# Side-chain preferences at a nanobody–STAS domain interface

The target was a STAS domain-containing protein from *Shimia*.

Target sequence: MPASFRIQKPNGFVYVQYSGLVVVQDTKDIFAQYLQHPDYAPGQKHLVDFSKVTGWDADYTELMAMQAKKAAAFMGHASQTLIVYYAPNDLSRSIAQMAVNSWEPFPAVVPVIQDTREAALSILGLENSEVSEILD

Starting nanobody, numbered sequentially along its chain: QVQLVESGGGVVQPGRSLRLSCAASGFTLSSFYSGWYRQAPGKQRELVASIFEEVGYINYADSVKGRFTISRDNSKNTMYLQMNSLKPEDTAVYYCATEDFSGGKVTDYWGQGTQVTVSS

Computed backbone of the complex, before any changes:
Amino acid sequence: MPASFRIQKPNGFVYVQYSGLVVVQDTKDIFAQYLQHPDYAPGQKHLVDFSKVTGWDADYTELMAMQAKKAAAFMGHASQTLIVYYAPNDLSRSIAQMAVNSWEPFPAVVPVIQDTREAALSILGLENSEVSEILD
Amino acid sequence: QVQLVESGGGVVQPGRSLRLSCAASGFTLSSFYSGWYRQAPGKQRELVASIFEEVGYINYADSVKGRFTISRDNSKNTMYLQMNSLKPEDTAVYYCATEDFSGGKVTDYWGQGTQVTVSS
């Protein structure tokens, strides 16, 4: 389970967690599942947890292609999609910075990096007490 | 039924041009990430150009930038690759492809391919 997600529908909140070596196919697979999930709704905000990632095995061209596919799904909604990357160490920050850079051509997404979970939730307008049951 | 059919390949001399076409049926091409790929003998398939016009995305491989242009005609549901200043290293089978995320899984659709040969 190198990639997973959970939805907390009342808060419009999606928690995405990666672990180990990240490959683009894992992101494609969970994104396809997300779009068909019964709790999916337009405009949901995302926390992407990179704290358990140990590597990235994809080039920037593959990442850009994936972000284009995500942007197409997000553009059908009234507002921009907020994605906060939780990146508490040097490796996760490097991966998160690559992800942020790859969103530059796609204004449908507003990407942000934070190095603590509390700060990441604060950007999303949430407190730990509101979402603790879906965080690990 | 989703189908992609490439055409326009052939044998040409270096420095000449070709225009490849990819006619799509069973879906609306403009609503999907699509691209041209190529595979030379003994090599891995590589991305040549991709387009997702809804999000304003176009990308080219470094080896073809400034020489190739990807485009679409939405009234014909057709994607094109204009290939100018062709070189022997552009010799390959060219494929059009699209990715569909709508089934709860990723599904890739590929054409049958069209041969481009650049030689004197």
């Amino acid at each position: 389970m190198p990639a997973s997600f959970r939805i907390q529908k009342p808060n419009g909140f999606v928690y995405v967690q990666y672990s180990g070596l990240v490959v683009v196919q894992d992101t494609k697979d969970i994104f396809a599942q997300y779009l068909q999930h019964p709790d999916y709704a337009p405009g949901q905000k995302h926390l992407v947890d990179f704290s358990k990632v140990t590597g990235w095995d994809a080039d920037y061209t593959e990442l850009m292609a994936m972000q284009a596919k995500k942007a197409a799904a997000f553009m059908g909604h009234a507002s921009q999609t907020l994605i906060v990357y939780y990146a508490p160490n040097d490796l996760s920050r490097s991966i998160a910075q690559m992800a942020v850079n790859s969103w530059e051509p796609f204004p449908a997404v507003v990407p942000v990096i934070q190095d603590t979970r509390e700060a990441a939730l604060s950007i999303l307008g949430l407190e730990n007490s509101e979402v603790s049951e879906i965080l690990d | 039924q989703v189908q992609l059919v490439e055409s326009g390949g052939g044998v040409v001399q270096p420095g000449r041009s070709l225009r490849l076409s990819c006619a799509a049926s069973g879906f609306t091409l403009s609503s999907f990430y699509s691209g041209w790929y190529r595979q030379a003998p003994g090599k891995q398939r590589e991305l040549v150009a991709s387009i997702f016009e809804e999000v304003g995305y176009i990308n080219y491989a470094d080896s073809v930038k400034g020489r190739f242009t990807i485009s679409r005609d939405n009234s014909k549901n057709t994607m094109y690759l204009q290939m100018n200043s062709l070189k022997p290293e552009d010799t390959a089978v060219y494929y059009c492809a699209t990715e569909d995320f709508s089934g709860g899984k990723v599904t890739d659709y590929w054409g049958q391919g069209t041969q481009v040969t650049v030689s004197s």

All structures and outcomes below came from computational prediction, and none was measured in an assay.

## CDR3 and the surface around target K69

The first design combined L29→F, E54→A and E99→T, and by the model's reckoning it was a weaker binder than the starting nanobody, which remained the baseline. Binder E99 had formed salt bridges with target K28 and K69, whereas E54 only grazed target M75 and L29 made no steady contact. The variant could not be placed reliably. Removing the charge that paired with both lysines was a likely cause, although that change was not isolated.

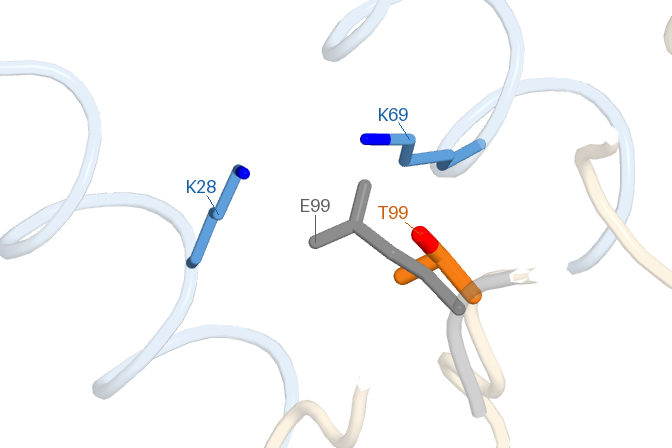
E99→T, overlaid on the baseline pose, with the old side chain in gray, the new one in orange and target K28 and K69 in blue. These views use one predicted model apiece and draw its polar contacts as dashes; the discussion ignores those that don't recur across predictions.

As a result of Y33→F and G103→P, predicted affinity increased greatly, and this design became the baseline. Binder F33 lay against target A65 and K69, as the tyrosine had, while P103 reached target Y40 where glycine had only brushed Q36. Binder G104 gained a backbone hydrogen bond with target L35, and F101 and L47 picked up target L35 and T61, respectively. Some contacts disappeared, including the hydrogen bond from binder S102 to target Q36. Proline may have stiffened CDR3 in a useful shape, but its share of the gain was not separated.

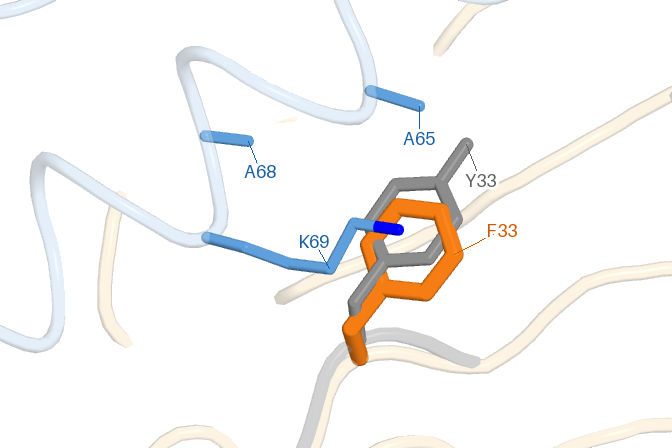
Y33→F beside target A65, A68 and K69.

The substitutions E54→V, E99→Y, P103→V and V106→F severely compromised predicted affinity, leaving no dependable binding pose. In the baseline, binder E99 paired with both target lysines, P103 rested on target Y40, V106 lay against target A32, L35 and Q36, and E54 was peripheral. Lost charge, a looser loop and crowding by the new rings could each have contributed.

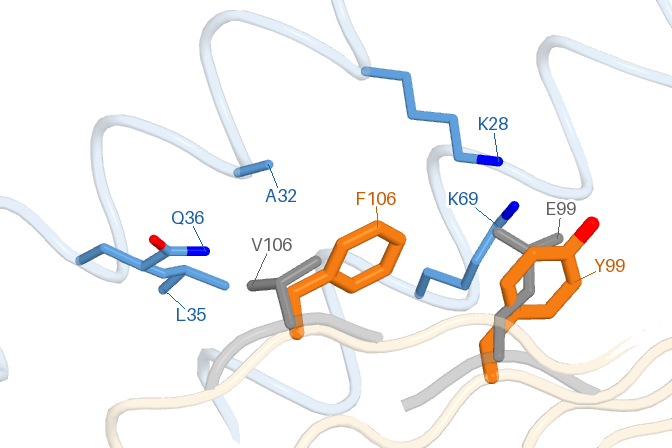
V106→F and E99→Y, overlaid on the baseline pose, with target K28, A32, L35, Q36 and K69.

Under F101→D alone, the modelled interface became much weaker. The binder's phenylalanine had nestled among target K28, F31, L35, M66 and K69, but aspartate only skimmed L35 and K69. Despite the nearby positive charges, this site appeared to need a large nonpolar group to cover its hydrophobic residues and the aliphatic stems of the lysines.

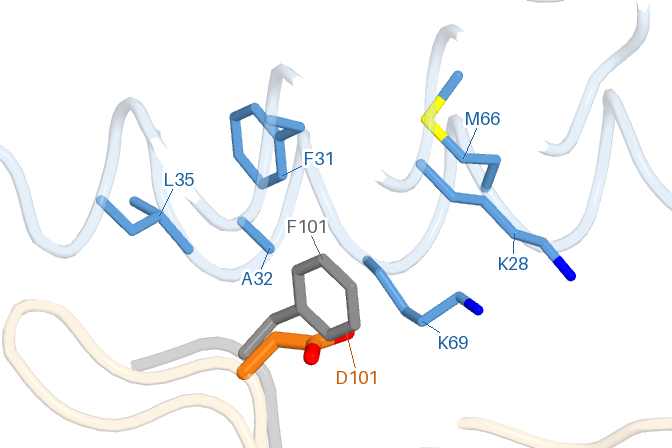
F101→D among target K28, F31, A32, L35, M66 and K69.

The design carrying F33→Y, F101→Y and V106→I was predicted to be a far weaker binder than the baseline, and its position on the target was uncertain. Both phenylalanines had packed against target K69 and its nonpolar neighbours, and binder V106 against target A32, L35 and Q36. Burying a hydroxyl without a partner is costly, which may explain the result, though the larger isoleucine could also have interfered.

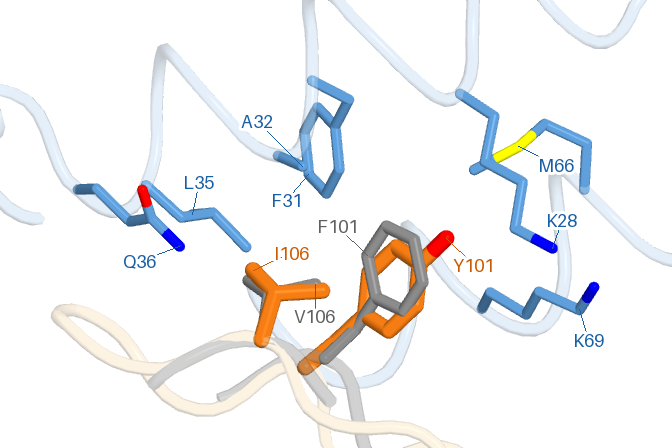
F101→Y and V106→I with target K28, F31, A32, L35, Q36, M66 and K69.

## CDR2 and the flanks of CDR3

As a result of Y57→F, computed affinity increased, and the substitution was carried forward. Both rings packed against target M64, A65, A68 and F106, but only tyrosine formed a hydrogen bond to the backbone of A65. That bond presumably did not repay the cost of taking the hydroxyl out of water.

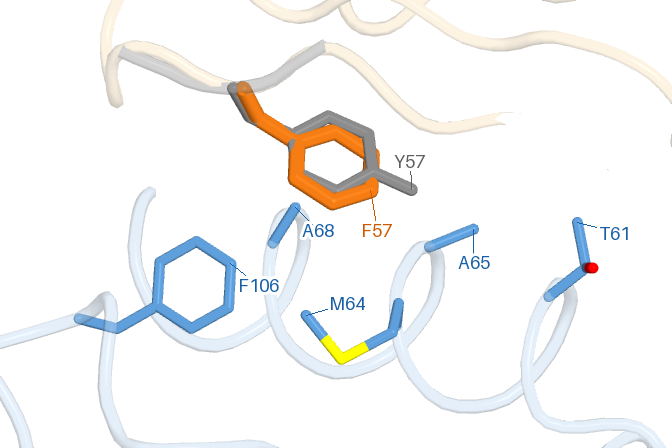
Y57→F beside target T61, M64, A65, A68 and F106.

Together, F52→L, S102→V, T107→D and D108→E boosted predicted affinity and set a new baseline. Binder E108 formed a salt bridge with target K28, which the shorter aspartate had scarcely reached. L52 kept the contact with target A68 but gave up K69 and A72. Binder residue 102 still only grazed target L35, and residue 107 still had no steady partner. The salt bridge was the most visible gain, but it was not tested alone.

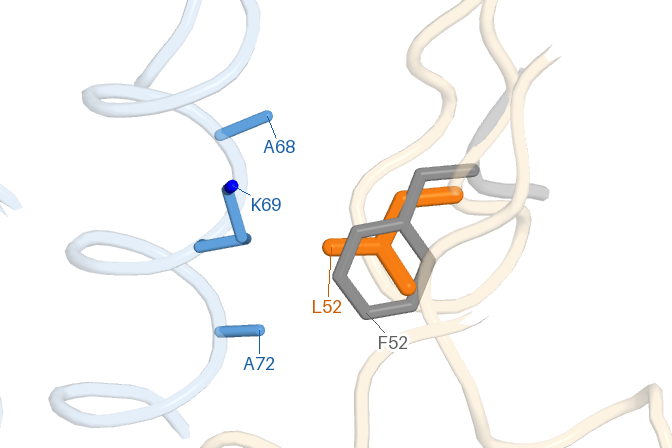
F52→L beside target A68, K69 and A72.

Under V102→Y, P103→I, G104→I and V106→Y, the predicted interface became much weaker, and the binder shifted on the target. I103 lost the proline's packing against target L35 and Y40, and I104 lost the glycine's backbone hydrogen bond to L35. Binder Y106 left target A32, L35 and Q36 for K28 and a hydrogen bond with K69, while Y102 made only glancing contacts. The bulkier loop probably could not adopt its earlier conformation.

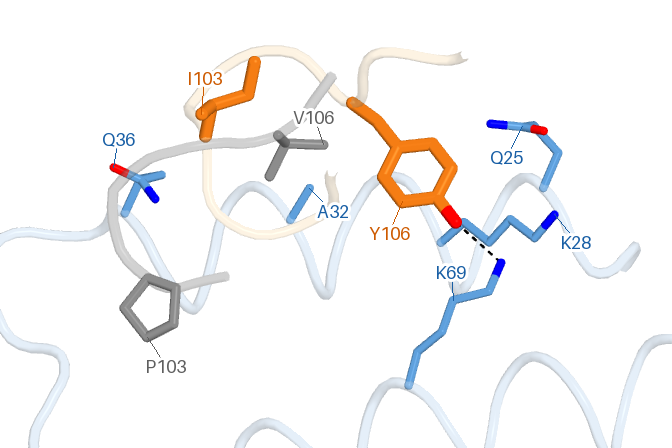
V106→Y and P103→I, with the baseline binder overlaid on the new pose, near target Q25, K28, A32, Q36 and K69.

By the model's reckoning, the design with V55→N and N59→R bound far more weakly than the baseline, and no trustworthy pose emerged. Binder V55 had occupied a nonpolar patch formed by target A68, A71, A72, M75 and F106, where an amide would probably be poorly accommodated. Binder N59 had only brushed target T61 and M64, and the effect of arginine there remained unresolved.

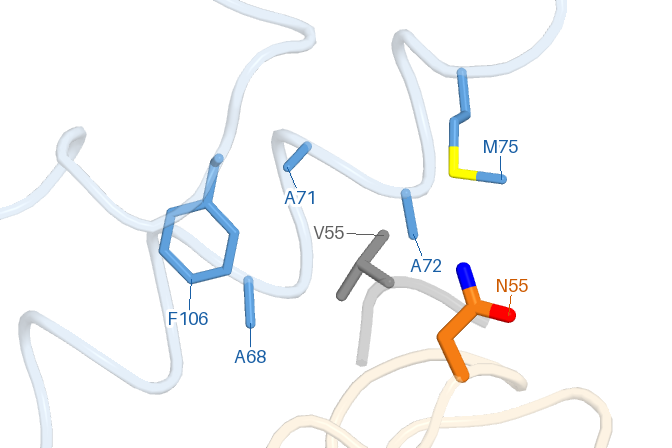
V55→N, overlaid on the baseline pose, with target A68, A71, A72, M75 and F106.

With E54→L, N59→Y and D100→R, predicted affinity rose, and all three entered the baseline. Two marginal binder positions now packed against the target, L54 on A72 and Y59 on Y60, T61 and M64. Binder residue 100 made no steady contact in either form, and P103 lost its contact with target L35. Broader nonpolar coverage by CDR2 was a plausible source of the gain.

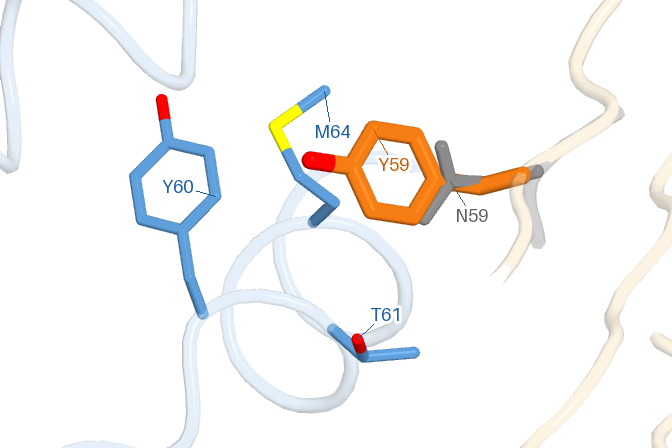
N59→Y beside target Y60, T61 and M64.

## Packing along the target helix from Y60 to M75

The single reversion F33→Y sharply compromised predicted affinity. The ring still lay against target A65 and K69, but binder L47 lost target T61 and E62, and binder Y59 lost target Y60. The hydroxyl thus seemed to disturb the seating of neighbouring residues. This isolated comparison also suggested that Y33→F had contributed to the earlier gain alongside G103→P.

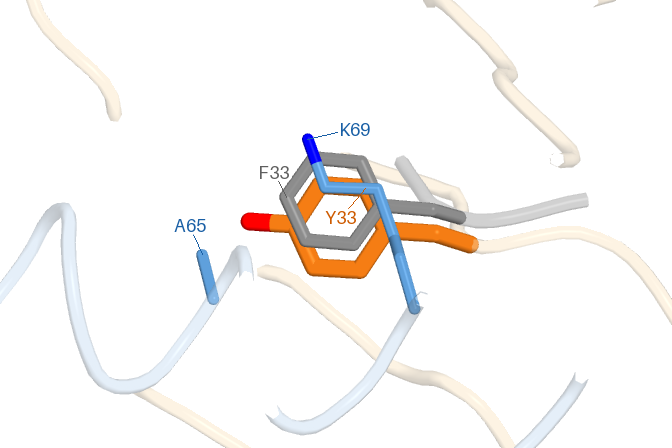
F33→Y beside target A65 and K69.

Under F33→Y, F57→Y, Y59→N and P103→S, the computed interface became far weaker, and the binder could not be positioned with confidence. The design restored two hydroxyls that had each been unfavourable in single comparisons. It also removed the ring that covered target Y60, T61 and M64 and the proline that met target Y40, so several penalties probably accumulated.

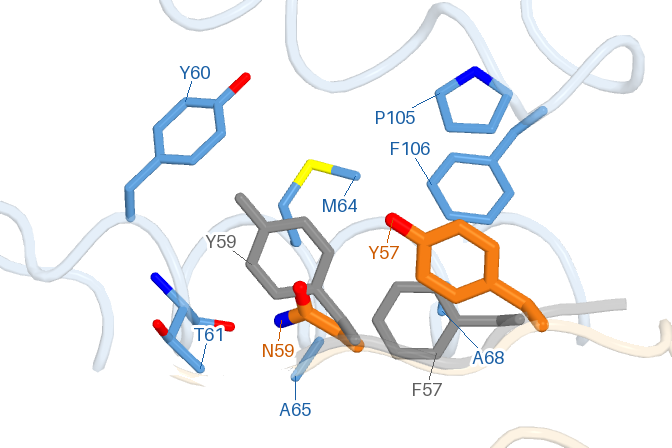
F57→Y and Y59→N, overlaid on the baseline pose, with target Y60, T61, M64, A65, A68, P105 and F106.

The design bearing Y59→Q, G104→N and E108→W was modelled as a much weaker binder than the baseline, with no reliable pose. Each replaced residue had made a different kind of contact: Y59 packed against target Y60, T61 and M64, G104 bonded to the backbone of target L35, and E108 paired with target K28. Disrupting any of these could have mattered.

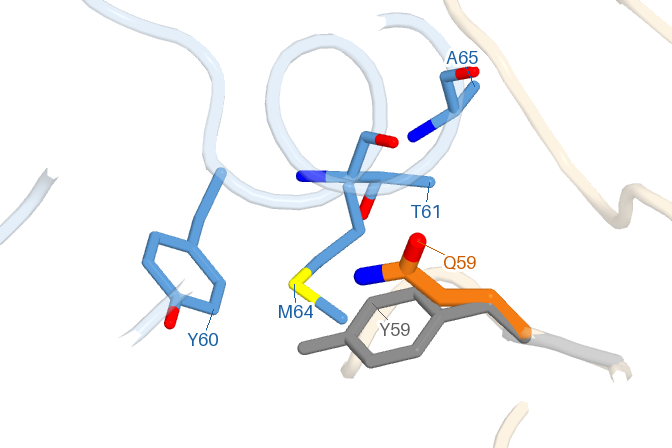
Y59→Q, overlaid on the baseline pose, with target Y60, T61, M64 and A65.

As a result of V55→L and E99→Q, expected affinity fell steeply, and the binding mode became uncertain. Glutamine kept the size of binder E99 but lacked the charge for salt bridges with target K28 and K69. Leucine kept the nonpolar character of V55 but may have overfilled the patch around target A68, A71 and A72. Either substitution could have been responsible.

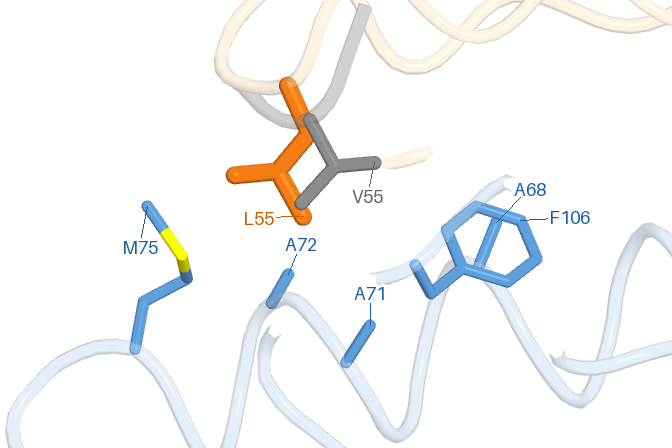
V55→L, overlaid on the baseline pose, with target A68, A71, A72, M75 and F106.

The combination of L52→D, F57→I and P103→L greatly compromised predicted affinity and yielded no credible pose. In the baseline, binder L52 touched target A68, F57 spread across target M64, A65, A68 and F106, and P103 met target Y40. A charge against a nonpolar surface, the loss of a flat ring and a more flexible CDR3 were all possible causes.

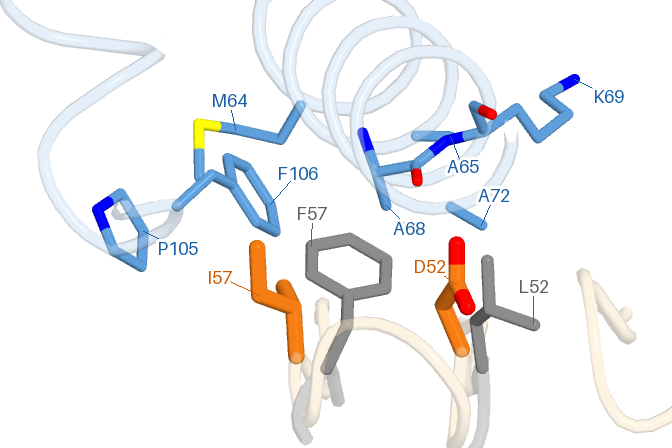
F57→I and L52→D, overlaid on the baseline pose, with target M64, A65, A68, K69, A72, P105 and F106.

## The interface as a whole

The best design was the baseline established by E54→L, N59→Y and D100→R, which also retained Y33→F, F52→L, Y57→F, S102→V, G103→P, T107→D and D108→E. It was predicted to bind far better than the starting nanobody, and its interface was modelled with confidence.

Final sequence: QVQLVESGGGVVQPGRSLRLSCAASGFTLSSFFSGWYRQAPGKQRELVASILELVGFIYYADSVKGRFTISRDNSKNTMYLQMNSLKPEDTAVYYCATERFVPGKVDEYWGQGTQVTVSS

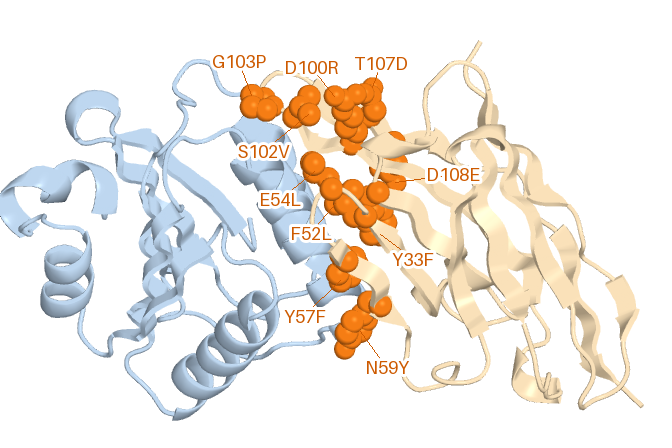
The final complex, with the target in pale blue, the binder in pale orange and side chains that differ from the start as orange spheres.

The predictions favoured a largely nonpolar binder surface along the target helix from Y60 to M75. Single substitutions gave the firmest evidence: phenylalanine was preferred to tyrosine at binder positions 33 and 57, and to aspartate at 101, which lay between the two target helices. Grouped substitutions supported, less directly, a compact valine at 55, leucines at 52 and 54, and tyrosine at 59.

Around this core, the favoured designs paired binder E99 with target K28 and K69, and binder E108 with K28. They also kept P103, G104 and V106, which placed CDR3 against target Y40, L35 and the surface at A32 and Q36, respectively. The predictions argued against hydroxyls on binder rings 33 and 57, polar residues at 55 or 101, and added bulk at the CDR3 tip. Every design that removed the charge at binder position 99 also fared worse, although always in the company of other substitutions.